# Reshaping a minibinder for a bacterial metal-dependent hydrolase

The target is a bacterial metal-dependent hydrolase.

Target sequence: MDLEQKKYPIGRFQKPVEFDEGKIKGWITVIKEFPEKVKELTQNMSDEQLDTPYRENGWTVRQVVHHCADSHINSFTRFKLALTEDKPVIKPYMENLWAELEDTKHLAIDSSLSILEGLHHRWTVLLESMTTEDYHRIFVHPEHNNEITLYTALATYDWHCNHHLGHIQLTLQK

Starting minibinder: QSLEDFDLSDDNAPRKMNPEQFEAYKEELRRLLREEIASGDPNSKITEDDLFPAIMFGGGQDVVTIADLRQ

The two are predicted to dock like this:
């Protein structure tokens, strides 16, 4: 398996070019099921397995799990801001630097598995409540004032869930 | 903030940066991605789809790196 395949086990993200309401239910299902899939893959891992990087110079499984909690907290917050404010500007974060902090690099994953369970349950309830009009609402990323629809954000996190599940699965292959 | 002390072909370089250096790294990555897209190089696999995650996620393991562009 070459470096590209290890970095992008399900391929690179492809931003949707047009609104397709038929995609939304499948994406919500991925969000809904993600915590149980992560838990199933990781809950019985030893510290040695958790501290195995998914590729040379990649994050460890431990870092990937904690990163998913951090990333999805930020995403959930951005959904709520976009649903309650007009074109809110979000605050980006330096995920690479967050991944080197004590609670990401060394902490047992139990806390982040619990975060994902509660977070994705509430996130799923929110996503299922949203109308077609709601999915056209946006938040603004301050880098070049990029407007991101909640539809595109949902597509992004469908990919993000499967992307990091792929990273974890690479560490379980012979 | 200067990136002169880092080998940007090395995937490990971003892990050693302070916040100011890492912000400079992200700006350079975005510049290089835009330059590659604008070049129209038929051998390039870089598209607008790579720029979106570089804006959206701010680095780490979710985006193409400068090391990727130099390989």
């Amino acid at each position: 398996m070459d470096l590209e395949q290890k970095k992008y086990p399900i391929g690179r993200f492809q931003k949707p070019v047009e609104f397709d309401e038929g995609k939304i239910k499948g994406w919500i299902t991925v969000i809904k099921e993600f915590p149980e899939k992560v838990k199933e893959l990781t809950q019985n891992m030893s510290d040695e397995q958790l501290d195995t990087p998914y590729r040379e110079n990649g994050w460890t499984v431990r870092q990937v799990v904690h990163h998913c909690a951090d990333s999805h907290i930020n995403s959930f917050t951005r959904f709520k801001l976009a649903l309650t404010e007009d074109k809110p500007v979000i605050k980006p974060y330096m995920e690479n630097l967050w991944a080197e902090l004590e609670d990401t690099k060394h902490l047992a994953i139990d806390s982040s598995l619990s975060i994902l369970e509660g977070l994705h349950h509430r996130w799923t309830v929110l996503l299922e409540s949203m109308t077609t009009e709601d999915y056209h609402r946006i938040f603004v990323h301050p880098e070049h004032n990029n407007e991101i629809t909640l539809y595109t954000a949902l597509a992004t996190y469908d990919w993000h869930c499967n992307h990091h599940l792929g990273h974890i699965q690479l560490t379980l292959q012979k | 903030q200067s990136l002169e002390d880092f080998d940007l072909s090395d995937d490990n370089a971003p892990r050693k940066m302070n916040p100011e250096q890492f912000e400079a790294y992200k700006e350079e990555l975005r510049r290089l991605l835009r330059e590659e897209i604008a070049s129209g190089d038929p051998n390039s696999k870089i598209t607008e789809d790579d720029l979106f995650p570089a804006i959206m996620f701010g680095g780490g393991q979710d985006v193409v790196t400068i090391a990727d562009l130099r390989q």

All structures here are computed, and the effects on binding are estimates drawn from them, untested by experiment.

## Round 1: Arg30→Tyr and Gly58→Ser

Binder Arg30, in helix 2, forms a salt bridge with target Glu143, while binder Gly58, in a loop, grazes target Tyr93. Are Arg30→Tyr and Gly58→Ser likely to harm binding?

Prediction: No, they are likely beneficial, and both enter the baseline, the best design so far.

Tyr30 still rests against Glu143, and Ser58 makes a backbone-to-backbone hydrogen bond with target Glu95. Binder Pro14 also gains a backbone hydrogen bond to target Asn96. These bonds may outweigh the lost salt bridge, though neither replacement can be credited alone.

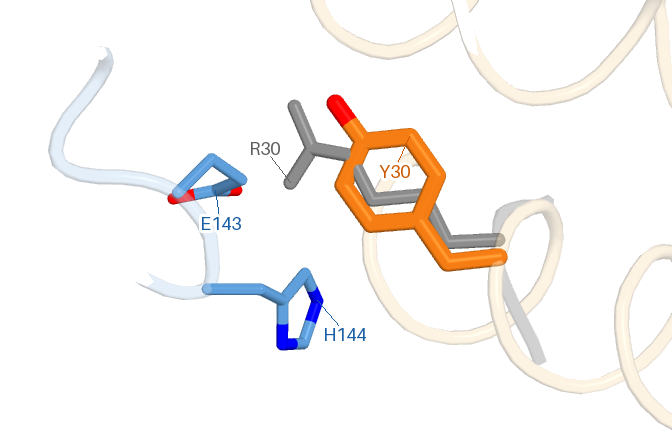
Arg30→Tyr near target Glu143 and His144, with the old side chain gray, the new one orange and target residues blue. Each close-up shows one of several predicted models, with close polar atoms joined by dashes; the discussion ignores those that don't recur across predictions.

## Round 2: Ile46→Asp and Asp49→Thr

The binder's loop residue Ile46 brushes target Arg12. Its Asp49, in helix 3, lies against target Gln14 and hydrogen-bonds to the backbone of Lys15. Does affinity rise or fall with Ile46→Asp and Asp49→Thr?

Prediction: It is expected to fall sharply, so the baseline stays.

The variant finds no reliable placement, leaving no new contacts to read. Losing Asp49's hold on the target loop is one possible cause.

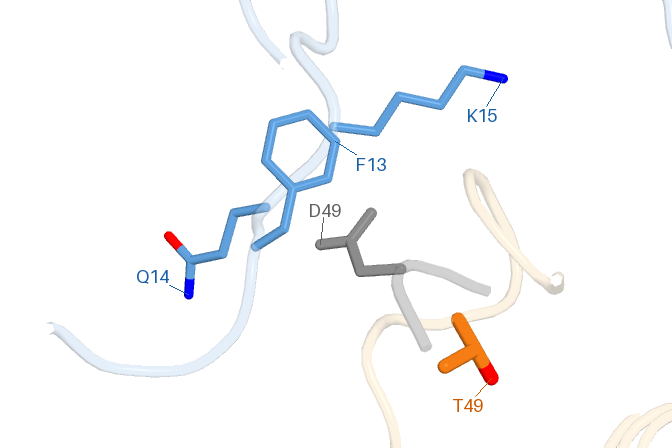
Asp49→Thr, overlaid on the baseline pose, beside target Phe13, Gln14 and Lys15.

## Round 3: Asp62→Phe and Asp68→Gly

Asp62, in a binder loop, hydrogen-bonds to target His160 and touches Trp159 and His163, close to the like-charged Glu95. Binder Asp68, in helix 4, forms a salt bridge with target Lys7. Are Asp62→Phe and Asp68→Gly likely to strengthen binding?

Prediction: No, they probably weaken it greatly, and both are dropped.

The modeled complex is too uncertain to interpret. Phenylalanine cannot reproduce a carboxylate's hydrogen bonds, and glycine removes a charge while tending to loosen helices, so either could be responsible.

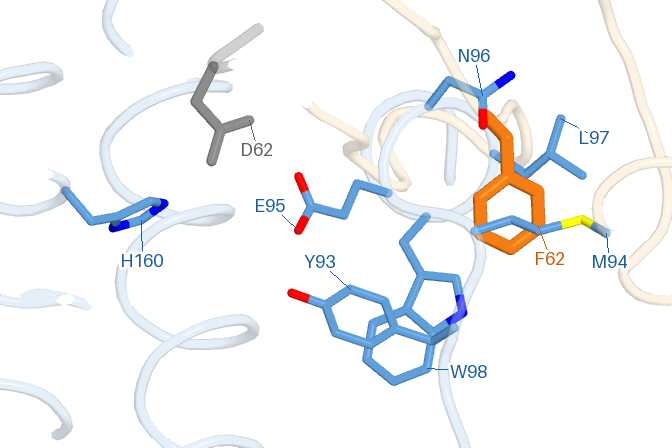
Asp62→Phe, overlaid on the baseline pose, with target residues including Glu95 and His160.

## Round 4: Glu27→Lys and Ile46→Tyr

Binder Glu27, in helix 2, sits near another negative charge, target Glu143. Binder Ile46 only just reaches target Arg12. Is binding enhanced by Glu27→Lys and Ile46→Tyr?

Prediction: Yes, modeled binding is enhanced, and both join the baseline.

Lys27 has no lasting target contact, and Tyr46 still only skims Arg12. Elsewhere, binder Arg34 gains a salt bridge with Glu143. Relief of charge repulsion is a plausible explanation, but the pairing leaves each replacement's share unknown.

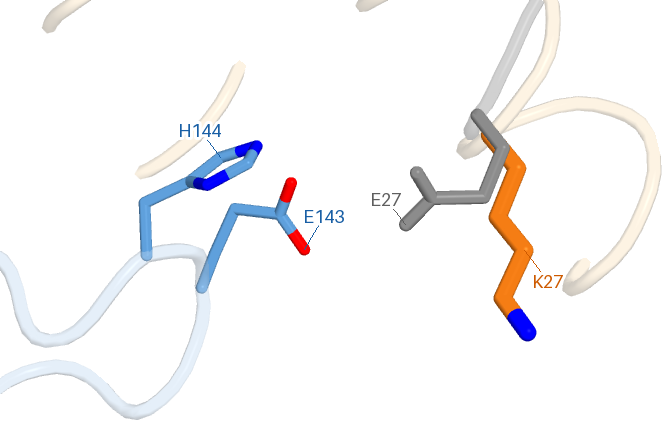
Glu27→Lys with target Glu143 and His144.

## Round 5: Asp49→Leu

In this baseline, binder Asp49 leans on target Gln14. Which word fits binding after Asp49→Leu, stronger or weaker?

Prediction: Weaker, by a large computed margin. Asp49 stays.

Leu49 makes only glancing contact with target Phe13 and Lys15, and binder Pro14 loses its bond to target Asn96. This lone replacement shows that position 49 matters in the models. A short acidic side chain probably suits the polar Gln14 and Lys15 better than a hydrophobic one.

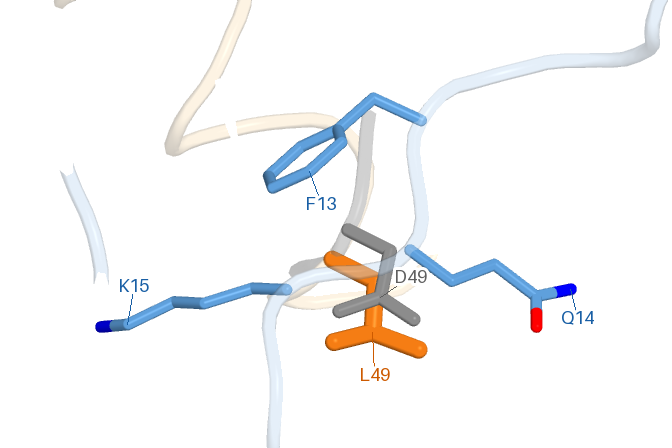
Asp49→Leu beside target Phe13, Gln14 and Lys15.

## Round 6: Tyr30→Phe and Ile55→Ala

Binder Tyr30 touches target Glu143. Binder Ile55, in helix 3, fits against target His141 and Glu143, and its backbone hydrogen-bonds to His141. Are Tyr30→Phe and Ile55→Ala likely to harm binding?

Prediction: Yes, they are likely very harmful, and neither is kept.

Phe30 shifts to target His144. Ala55 retains the backbone bond but loses the packing, and binder Arg34 loses its salt bridge. Alanine may be too small here, although the missing tyrosine hydroxyl could also matter.

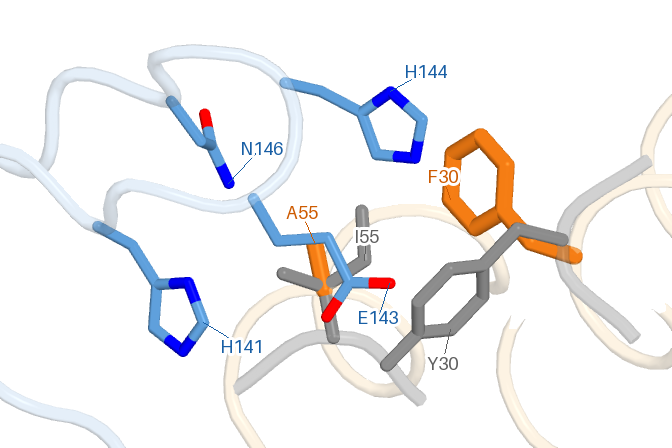
Ile55→Ala and Tyr30→Phe with target His141, Glu143, His144 and Asn146.

## Round 7: Asp49→Ala and Phe57→Val

Binder Asp49 contacts target Gln14, while binder Phe57, in helix 3, nestles among target Glu95, Thr156, Tyr157, Trp159 and His160. Does a variant with Asp49→Ala and Phe57→Val gain or lose affinity?

Prediction: It loses a great deal of predicted affinity, and the baseline holds.

No dependable bound structure emerges. Valine probably cannot fill the aromatic site that phenylalanine occupies, but position 49 is already sensitive on its own.

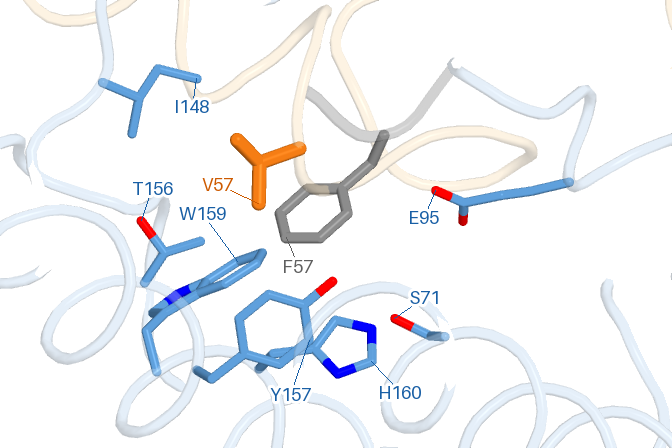
Phe57→Val with target residues including Thr156, Tyr157, Trp159 and His160.

## Round 8: Asp62→Pro

Binder Asp62 is now modeled in a salt bridge with target Arg55, hydrogen-bonding to Tyr54 and His167 and, through its backbone, to Tyr8. Is Asp62→Pro likely to strengthen binding?

Prediction: No, it probably weakens it severely. Asp62 is retained.

The binder can no longer be placed with confidence. Proline removes both the carboxylate and the backbone amide hydrogen, and it restricts the loop's shape. Any of these could disrupt the polar network.

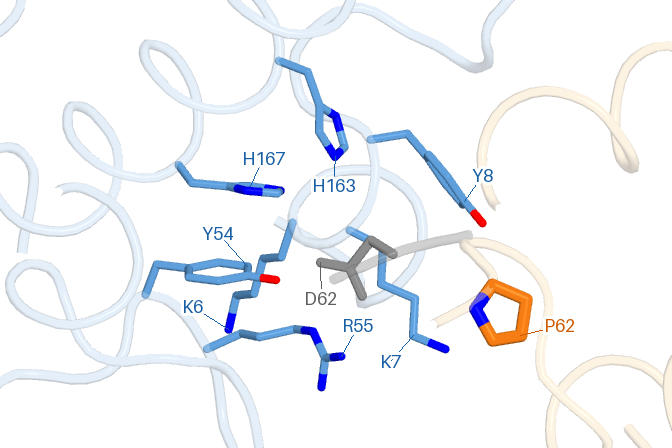
Asp62→Pro, overlaid on the baseline pose, with target residues including Tyr8, Tyr54, Arg55 and His167.

## Round 9: Phe22→Ile and Phe52→Leu

Binder Phe22, in helix 2, covers target Met94 and Asn96. Binder Phe52, in helix 3, spans target Phe13, Lys15, Ile148, Thr152 and Thr156. Do Phe22→Ile and Phe52→Leu enhance binding?

Prediction: No, computed binding is much diminished, so both rings remain.

Ile22 keeps only Met94, and Leu52 only Phe13 and Ile148. Being hydrophobic seems insufficient: at one or both positions, the breadth of a ring probably matters.

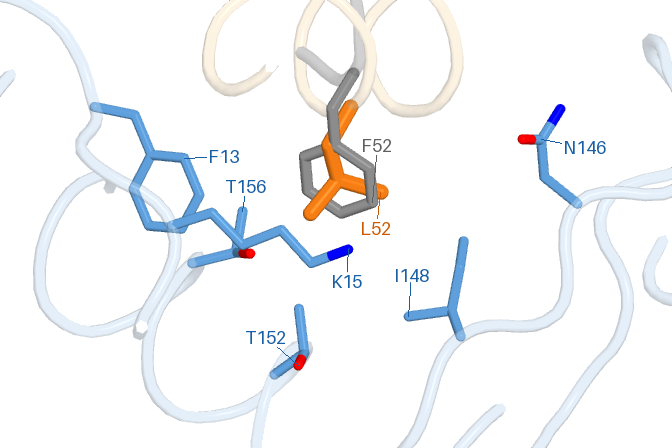
Phe52→Leu with target residues including Phe13, Lys15, Ile148 and Thr152.

## Round 10: Tyr30→Lys and Ile55→Leu

The binder's Tyr30 and Ile55 both meet target Glu143, and Ile55 also holds target His141. Is binding stronger or weaker with Tyr30→Lys and Ile55→Leu?

Prediction: Far weaker in the model, and the pair is discarded.

Lysine might seem a natural partner for Glu143, but no trustworthy arrangement appears. There are no contacts to explain the loss or assign it to either replacement.

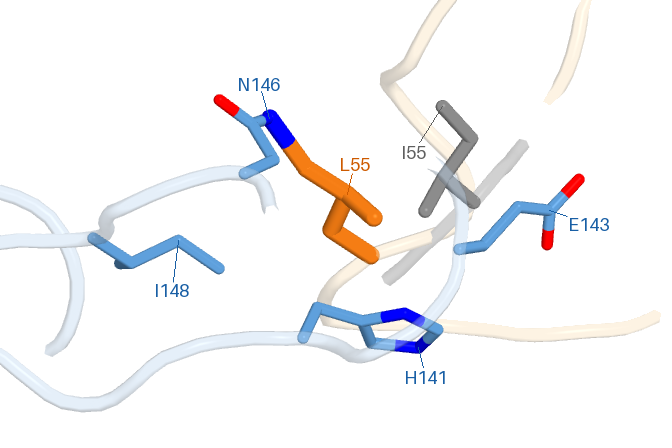
Ile55→Leu with target His141, Glu143, Asn146 and Ile148.

## Round 11: Asp49→Lys and Phe57→Ala

Binder Asp49 adjoins target Gln14, and binder Phe57 fills the site around target Tyr157, Trp159 and His160. Are Asp49→Lys and Phe57→Ala likely to hurt binding?

Prediction: Yes, the likely harm is large. The baseline is unchanged.

How this variant would sit is unresolved. Lysine brings positive charge near target Lys15, while alanine presumably leaves the aromatic site empty, and either could be costly.

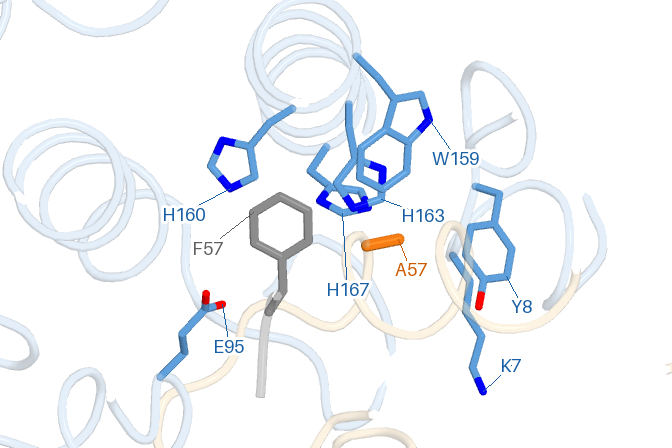
Phe57→Ala, overlaid on the baseline pose, with target residues including Glu95, Trp159 and His160.

## Round 12: Ile55→Leu and Gln61→Tyr

Binder Ile55 sits against target His141 and Glu143. Gln61, in a binder loop, touches the target's Gly58 and hydrogen-bonds with its Tyr54, Arg55, Trp59 and His163. Is affinity gained or lost with Ile55→Leu and Gln61→Tyr?

Prediction: Much of it is expected to be lost, and neither is adopted.

Leu55 keeps the backbone bond, but its side chain trades His141 for target His144. Tyr61 bonds to the backbone of target Asn57 and rests on Trp59 and Asn96, giving up glutamine's network. Both changes may contribute.

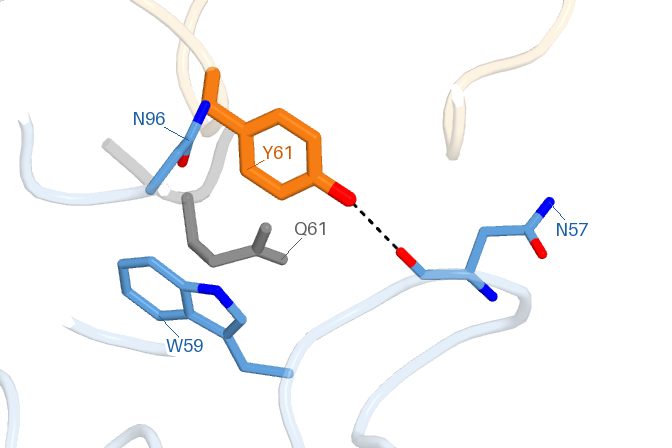
Gln61→Tyr, with the old binder overlaid on the new pose, beside target Asn57, Trp59 and Asn96.

## Round 13: Pro53→Met

Binder Pro53, in helix 3, touches target Phe13. Is Pro53→Met likely to strengthen binding?

Prediction: Yes, that is likely, and Met53 enters the baseline.

Methionine keeps Phe13 and extends to target Thr156 and Trp159. The long, flexible side chain appears to cover surface beyond proline's reach and may also suit the helix better. The predicted gain comes even though binder Phe52 lets go of Thr156 and binder Met56 of target Phe139.

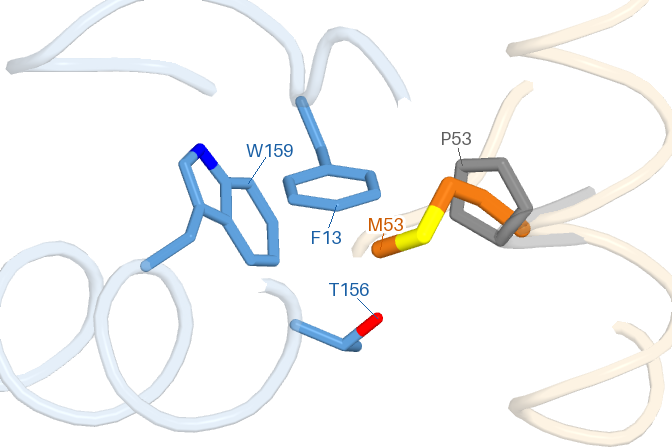
Pro53→Met with target Phe13, Thr156 and Trp159.

## Round 14: Arg34→Glu and Ile55→Val

Binder Arg34, in helix 2, now only grazes target Glu143 and His144, while binder Ile55 still holds target His141 and Glu143. Is binding enhanced by Arg34→Glu and Ile55→Val?

Prediction: No, modeled binding is essentially unaltered, so the baseline stands.

Glu34 hydrogen-bonds to His144. Val55 keeps both the backbone bond and the packing with His141, and it touches His144. Valine branches at the beta carbon as isoleucine does, which may make it tolerable, though opposing effects could also cancel.

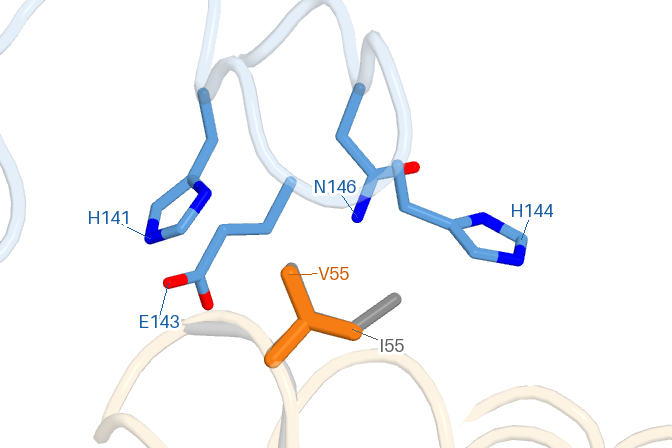
Ile55→Val with target His141, Glu143, His144 and Asn146.

## Round 15: Ile55→Asn and Ser58→Trp

Binder Ile55 lies on target His141 and Glu143, and binder Ser58 now hydrogen-bonds to the backbone of target Tyr93. Which describes binding with Ile55→Asn and Ser58→Trp, stronger or weaker?

Prediction: Weaker, as computed, and neither is carried forward.

Asn55 preserves the old contacts and adds a hydrogen bond to target Asn146. Trp58 spreads over target Pro92, Tyr93, Met94, His141 and Glu143, with a backbone bond to Glu95. These richer contacts do not explain the loss, which might reflect crowding or the cost of burying a polar amide.

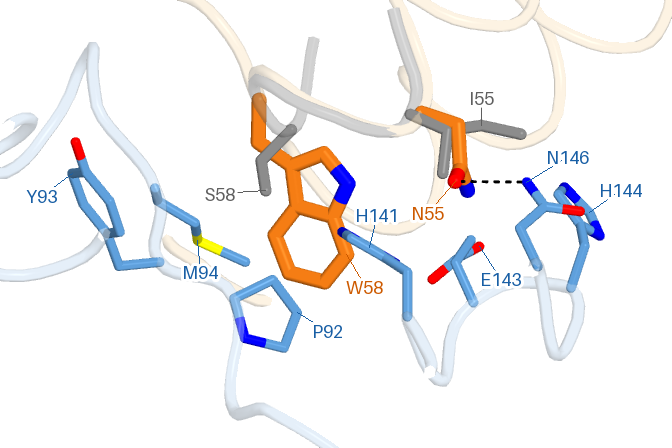
Ser58→Trp and Ile55→Asn with target residues including Tyr93, Met94, His141 and Asn146.

## What this target wants from a binder

The best design comes from round 13 and carries Glu27→Lys, Arg30→Tyr, Ile46→Tyr, Pro53→Met and Gly58→Ser. It is predicted to bind far better than the starting design, with a confidently modeled interface.

Final sequence: QSLEDFDLSDDNAPRKMNPEQFEAYKKELYRLLREEIASGDPNSKYTEDDLFMAIMFSGGQDVVTIADLRQ

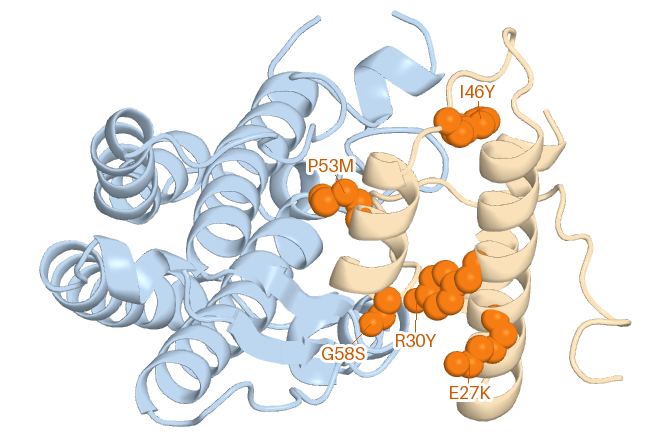
The final complex, with the target pale blue, the binder pale orange and side chains that differ from the start as orange spheres.

The predictions favor a broad hydrophobic face on binder helix 3: Phe52 against target Phe13 and Ile148, Met53 reaching target Trp159, and Phe57 beside target Tyr157 and His160. Binder Phe22 adds a ring over target Met94, and binder position 55 seems best with a beta-branched isoleucine or valine on target His141. Among these, only Met53 is tested alone.

Around that face, the models favor polar binder residues: Asp49 by target Gln14 and Lys15, and Ser58, Gln61 and Asp62 for hydrogen bonding from the loop, although their partners vary between structures. Less negative charge at binder position 27, near target Glu143, may help too.

The predictions argue most directly against leucine at binder position 49 and proline at 62. Paired replacements also caution against shrinking the phenylalanines, putting alanine, leucine or asparagine at 55, or adding bulky rings at 58 and 61, even where the added bulk touches more of the target.